# Reading the interface of a ferredoxin-domain minibinder

The target is a 2Fe-2S ferredoxin-type domain-containing protein from Bacteroidota, possibly just one domain of it. A 69-residue minibinder is modelled against a site made mostly of loops.

Target sequence: MPKIVIENLYNKDLNTNPEVNKVIEIIHENKVDWMHACGKKGRCTTCMMIVESGMENLSPLTDREEFFRQSGRLKENQRLTCQAKLLKGTLRVRVHEQYKLPHMKYSD

Starting binder sequence: GLSKKERRELVKDYAEYSRKQAPYYGLSKRELRRIIRAIRNDRDLGEKLLFSGMKEIIKLAKRIIKLNN

The site includes target M35 to C38, K41, R43 to T46, F68, R73, Q98, Y99 and L101 to H103. All structures and binding effects here are model predictions, and experiments might disagree. Each step edits the reference, the best design so far, beginning with the starting binder.

## Helix 1 and the turn between helices 3 and 4

Binder L50 grazes target C44 and T46, and binder I57 grazes target M35. Do L50M and I57M make a better binder?

No, predicted binding is about the same, and neither edit is kept. M50 hydrogen-bonds through its backbone to target T45 and M57 rests on target M35, without evident net benefit.

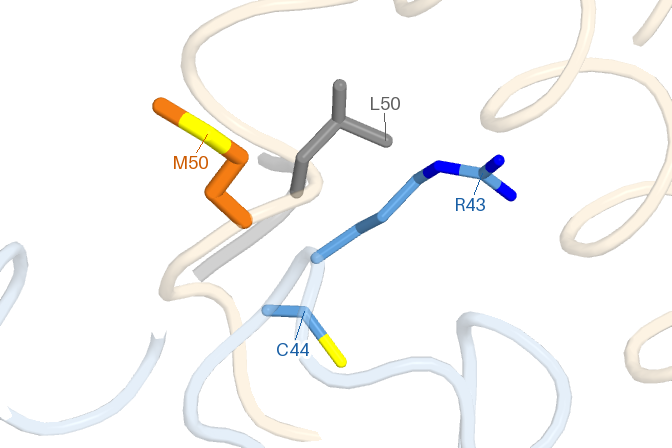
L50M beside target R43 and C44, with the old side chain gray, the new one orange and target residues blue. Each close-up shows one of several predicted models, with close polar atoms joined by dashes; the discussion ignores those that don't recur across predictions.

Binder L10, in helix 1, lies against target C38 and R43. What does L10R do to target engagement?

Engagement is predicted to be far weaker, with no reliable bound arrangement. The new positive charge plausibly repels target R43.

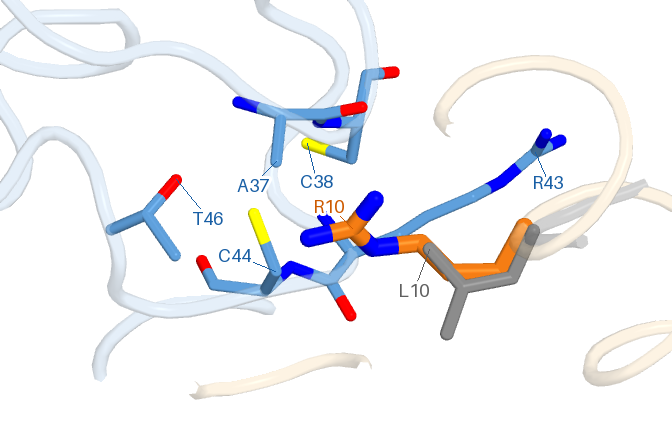
L10R overlaid on the reference pose, near target C38 and R43.

Binder Y17 covers target M35, H36 and A37, while binder Y25 meets target P102. Are Y17K and Y25I edits to keep or cut?

Cut them: predicted binding worsens sharply, and the binder cannot be placed with confidence. Losing broad aromatic surfaces may be the cause, though neither edit is tested alone.

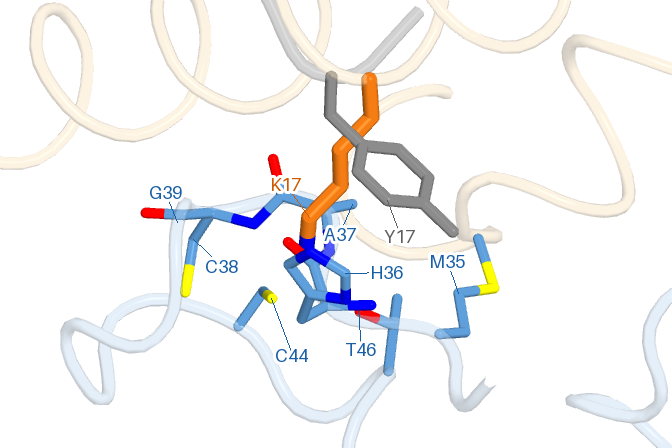
Y17K overlaid on the reference pose, near target M35, H36 and A37.

Binder E9 only brushes target R43. What is the predicted effect of E9D on binding?

Neutral, so E9 stays. D9 forms a salt bridge with target R43, but the cost of drawing both charges out of water may offset the attraction.

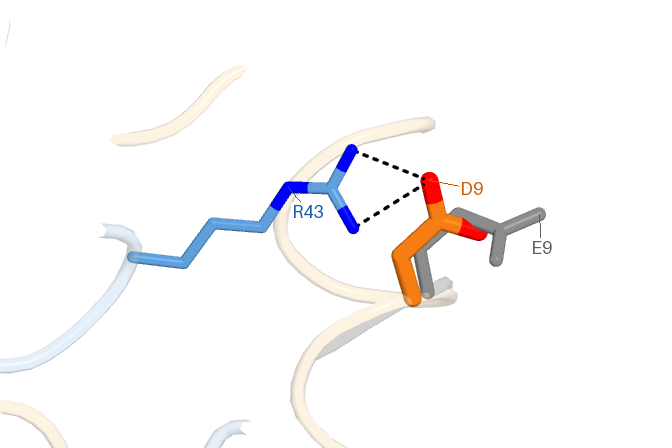
E9D beside target R43.

Binder L50, in helix 3, sits just within reach of target C44 and T46. Does L50I improve, impair or maintain binding?

It is predicted to impair binding. I50 makes the same faint contacts. Elsewhere, binder E6 pairs with target R64 and binder E9 meets target R43, while binder M54 leaves target L101. These shifts offer no clear explanation, though isoleucine's branching near the backbone may suit this helix poorly.

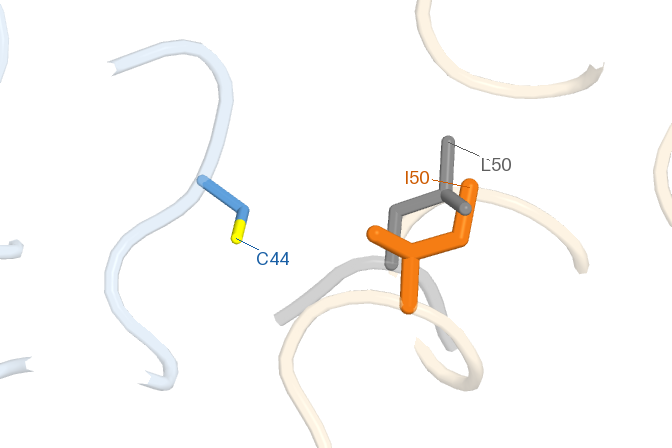
L50I beside target C44.

Binder G53 skims target M35, Q98 and Y99, and binder M54 nestles against target M35, L101 and P102. After G53H and M54V, does the binder attach better?

No, it is expected to attach far less well, and no dependable pose emerges. Histidine may crowd the turn, or valine may lack methionine's reach.

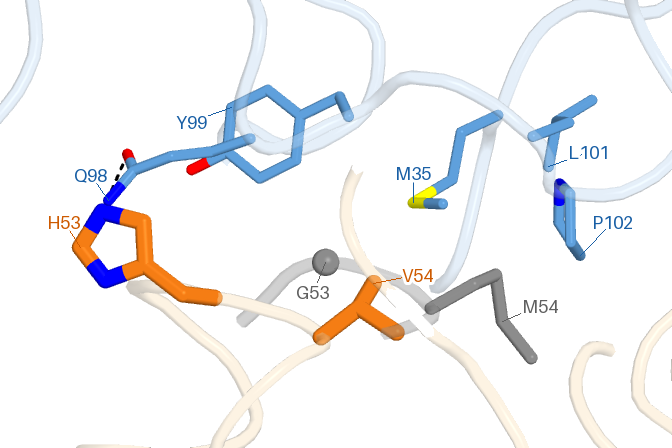
G53H and M54V among target M35, Q98, Y99, L101 and P102.

Binder L10 contacts target C38 and R43. Does L10D make a better binder?

No, the prediction is a worse one. D10 keeps contact with target R43 and adds a salt bridge to it, but loses target C38. Nonpolar cover of that cysteine seems worth more than a charge pair.

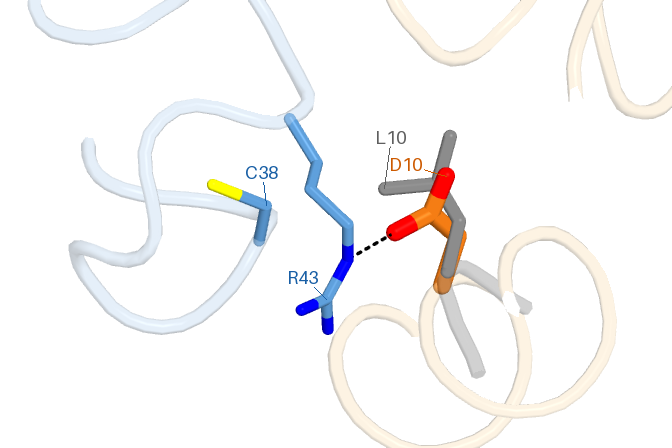
L10D beside target C38 and R43.

Binder E9 lightly touches target R43, and binder G53 lies close to target M35, Q98 and Y99. What follows for engagement from E9A with G53S?

Much weaker engagement is predicted, without a trustworthy pose. Both variants that replace G53 fare badly, suggesting that the turn needs glycine's small size or backbone freedom, but each carries a second edit.

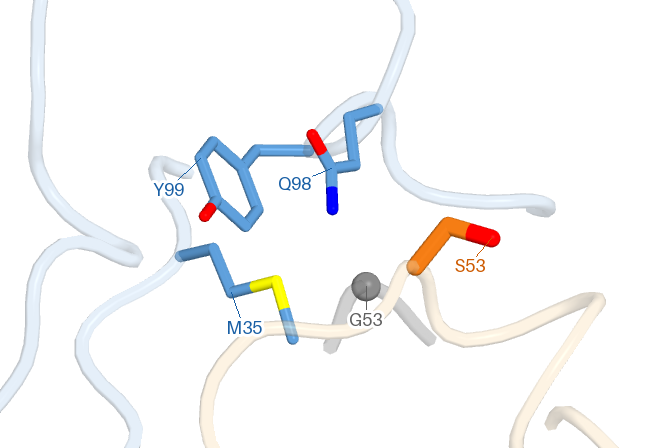
G53S near target M35, Q98 and Y99.

Binder Y14 rests on target A37, and binder L50 grazes target C44 and T46. What is the call on Y14F with L50D?

Cut the pair, since predicted binding falls steeply. F14 scarcely reaches target A37, and D50 presses against target C44. Binder L10 loses its packing and D13 its salt bridge with target R43, while binder F51 leaves target T45. Partly burying aspartate's charge could unsettle the interface, although this step cannot separate the edits.

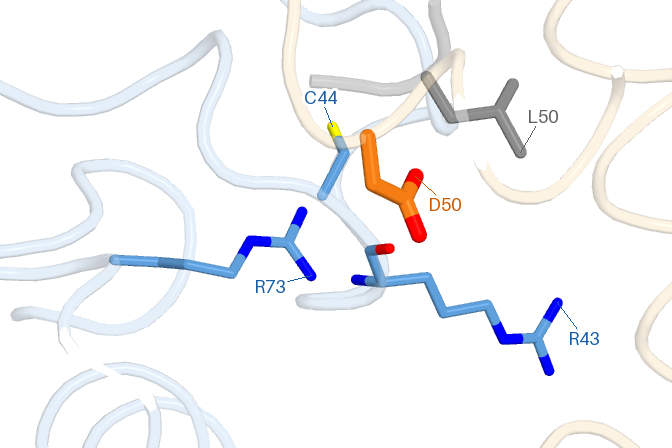
L50D near target R43, C44 and R73.

Binder F51 fits against target C44, T45, F68 and R73, with backbone hydrogen bonds to Q98 and Y99. Binder K55 forms a salt bridge with target E97. What is the effect of F51Y with K55P?

The predicted effect is strongly negative, and the binder's placement becomes uncertain. The added hydroxyl may fit poorly, while proline removes a charge and may distort helix 4.

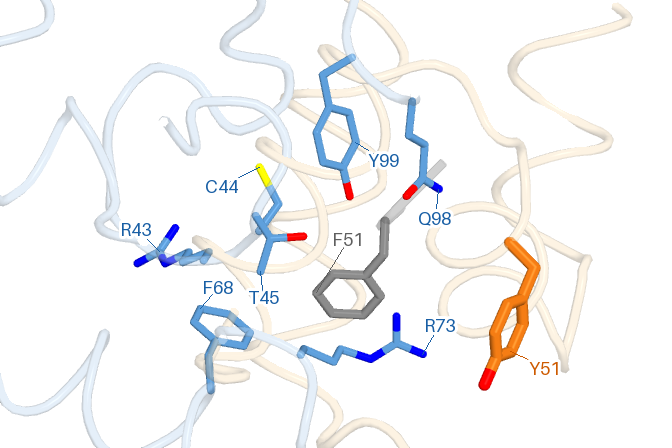
F51Y overlaid on the reference pose, near target C44, T45, F68 and R73.

Binder D13 touches target C38 and K41 and forms salt bridges with K41 and R43. Binder Y14 meets target A37. Are D13Q and Y14V likely to improve, impair or maintain binding?

They are predicted to impair it severely, leaving no convincing pose. Glutamine cannot supply the negative charge and valine is much smaller than tyrosine, so either could be responsible.

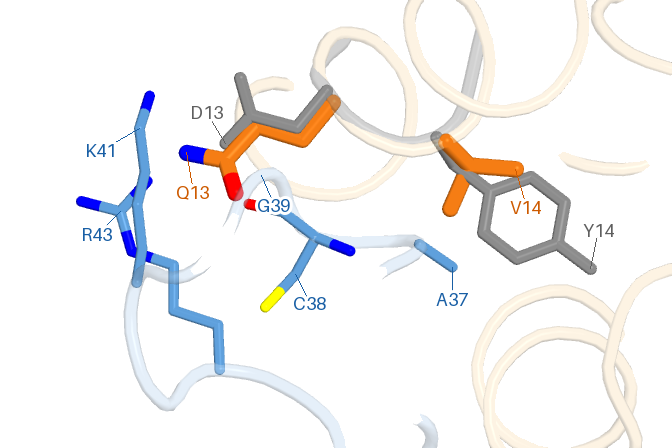
D13Q and Y14V overlaid on the reference pose, near target A37, C38, K41 and R43.

## Helix 4 and the nonpolar patch

Binder M54 lies among target M35, L101 and P102. Does the binder attach better after M54Q alone?

No, modelled attachment is far poorer, with no reliable placement. Glutamine has similar reach to methionine, so the likely problem is a polar amide facing nonpolar side chains.

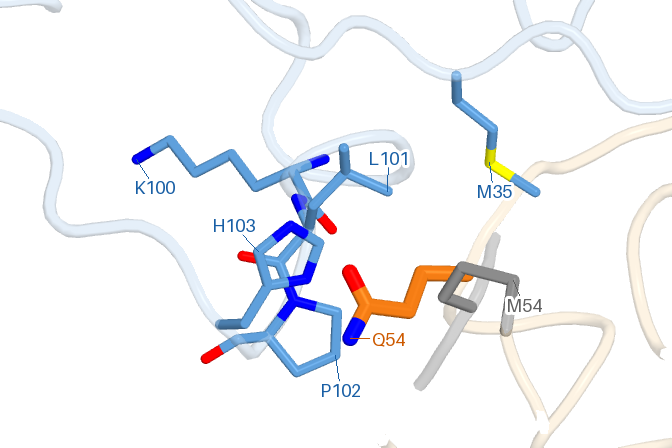
M54Q overlaid on the reference pose, near target M35, L101 and P102.

## Along the target loop from M35 to T46

The reference is still the starting binder, with L10 against target C38 and R43. Does L10F make a better binder?

Yes, predicted binding improves, and this variant becomes the reference. F10 keeps the packing with target C38 but not R43, and binder L50 gains a backbone-to-backbone hydrogen bond with target T45. Unlike arginine or aspartate, the ring keeps this position nonpolar, and it may subtly reseat the binder.

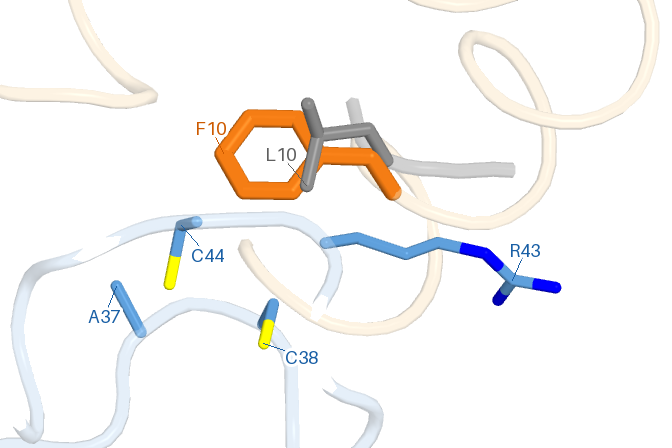
L10F near target A37, C38, R43 and C44.

Binder L2 brushes target R43 and R64, and binder Y14 rests on target A37. What do L2D and Y14F together mean for engagement?

Stronger engagement is predicted, and both edits join the reference. D2 has no stable target contact, while F14 still rests on target A37. The contacts do not explain the gain, but it casts suspicion on L50D in the earlier pairing with Y14F.

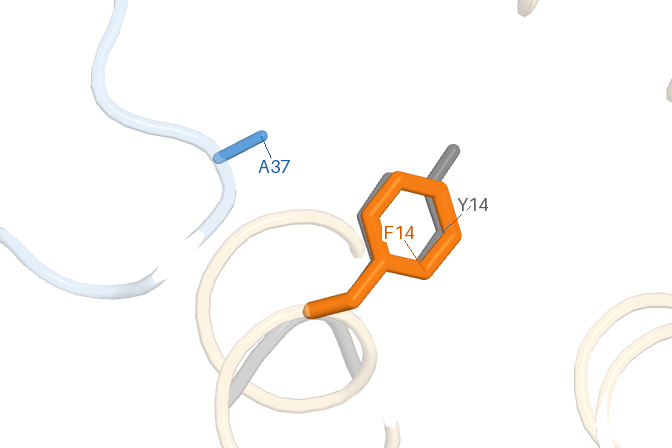
Y14F beside target A37.

Binder F14 now lies against target A37. Is the reversal F14Y one to keep or cut?

Cut it, because predicted binding worsens. Y14 also contacts target A37, but this step isolates the hydroxyl, which may be costly to shield from water beside an alanine. F14 stays.

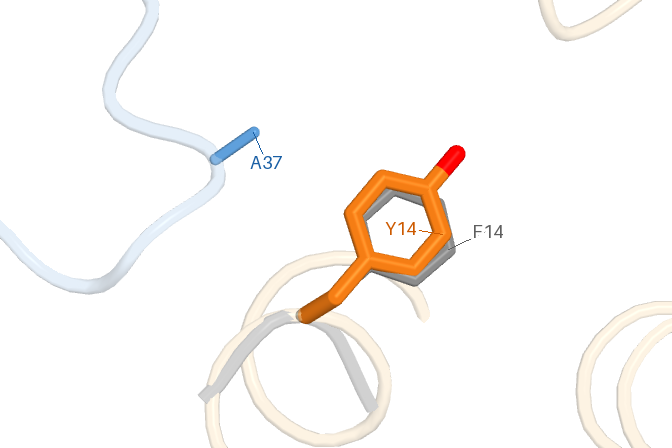
F14Y beside target A37.

Binder F10 covers target C38, while binder L50 touches target C44 and hydrogen-bonds through its backbone to T45. What is the effect of F10L with L50M?

The predicted effect is positive, giving a new reference. L10 contacts target C38 and R43, and M50 retains the bonds to target T45. Binder F14 trades packing for a backbone hydrogen bond with target A37, and binder F51 loses its packing with target T45 and F68. The contacts leave the gain unexplained. Since F10 outranks L10 earlier and L50M is neutral alongside I57M, these effects probably depend on the surrounding sequence.

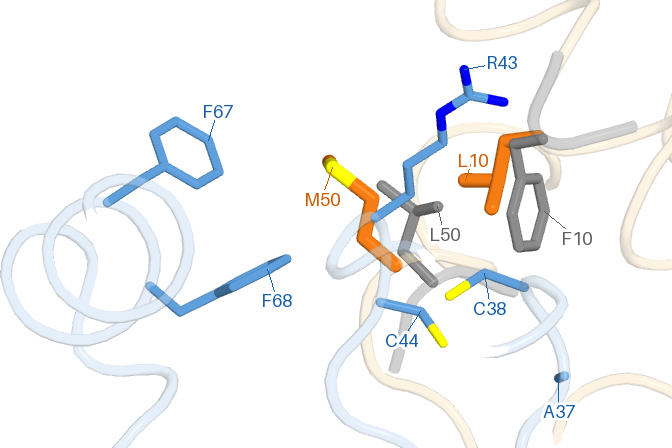
L50M and F10L near target A37, C38, R43, C44, F67 and F68.

Binder L10 meets target C38 and R43, and binder M54 leans on target M35. Do L10I and M54D improve, impair or maintain binding?

They are expected to impair it greatly, and no credible pose remains. Given the M54Q result, a charge against the nonpolar patch is the likelier cause, though isoleucine may contribute.

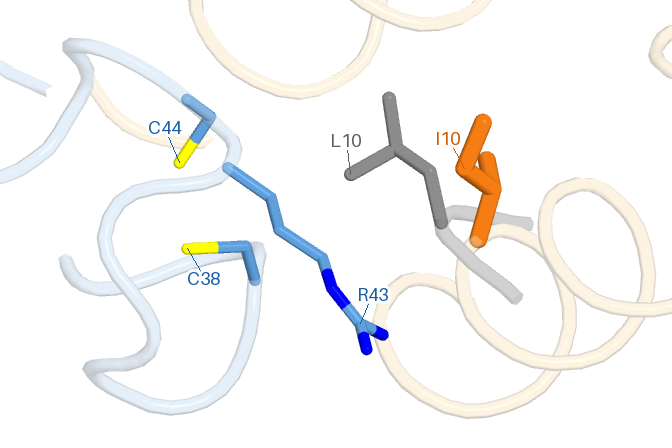
L10I overlaid on the reference pose, near target C38, R43 and C44.

## The whole interface

The best design comes from the F10L and L50M step and differs from the start by L2D, Y14F and L50M. Its predicted binding is far better than the starting binder's, and its interface is modelled with confidence.

Final binder sequence: GDSKKERRELVKDFAEYSRKQAPYYGLSKRELRRIIRAIRNDRDLGEKLMFSGMKEIIKLAKRIIKLNN

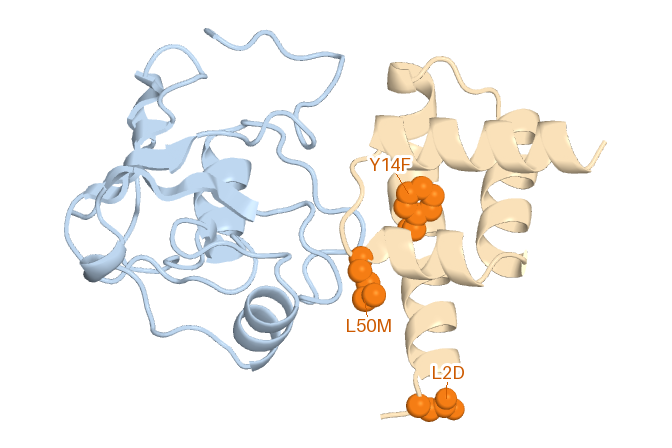
The final complex, with the target pale blue, the binder pale orange and side chains that differ from the start as orange spheres.

Along binder helix 1, the predictions favor leucine or phenylalanine at position 10 against target C38, and phenylalanine over tyrosine at 14 beside target A37. They also support keeping binder D13 paired with target K41 and R43, and binder Y17 and Y25 on target M35 to A37 and P102, though that evidence comes from paired edits.

Around the turn, the favored binder has M50 with its backbone bonded to target T45, F51 against target R73 with backbone bonds to Q98 and Y99, a small G53, and nonpolar M54 on target M35. The clearest things to avoid are charge at binder position 10 and polarity at 54. The predictions also disfavor isoleucine at 50 and, less directly, aspartate there.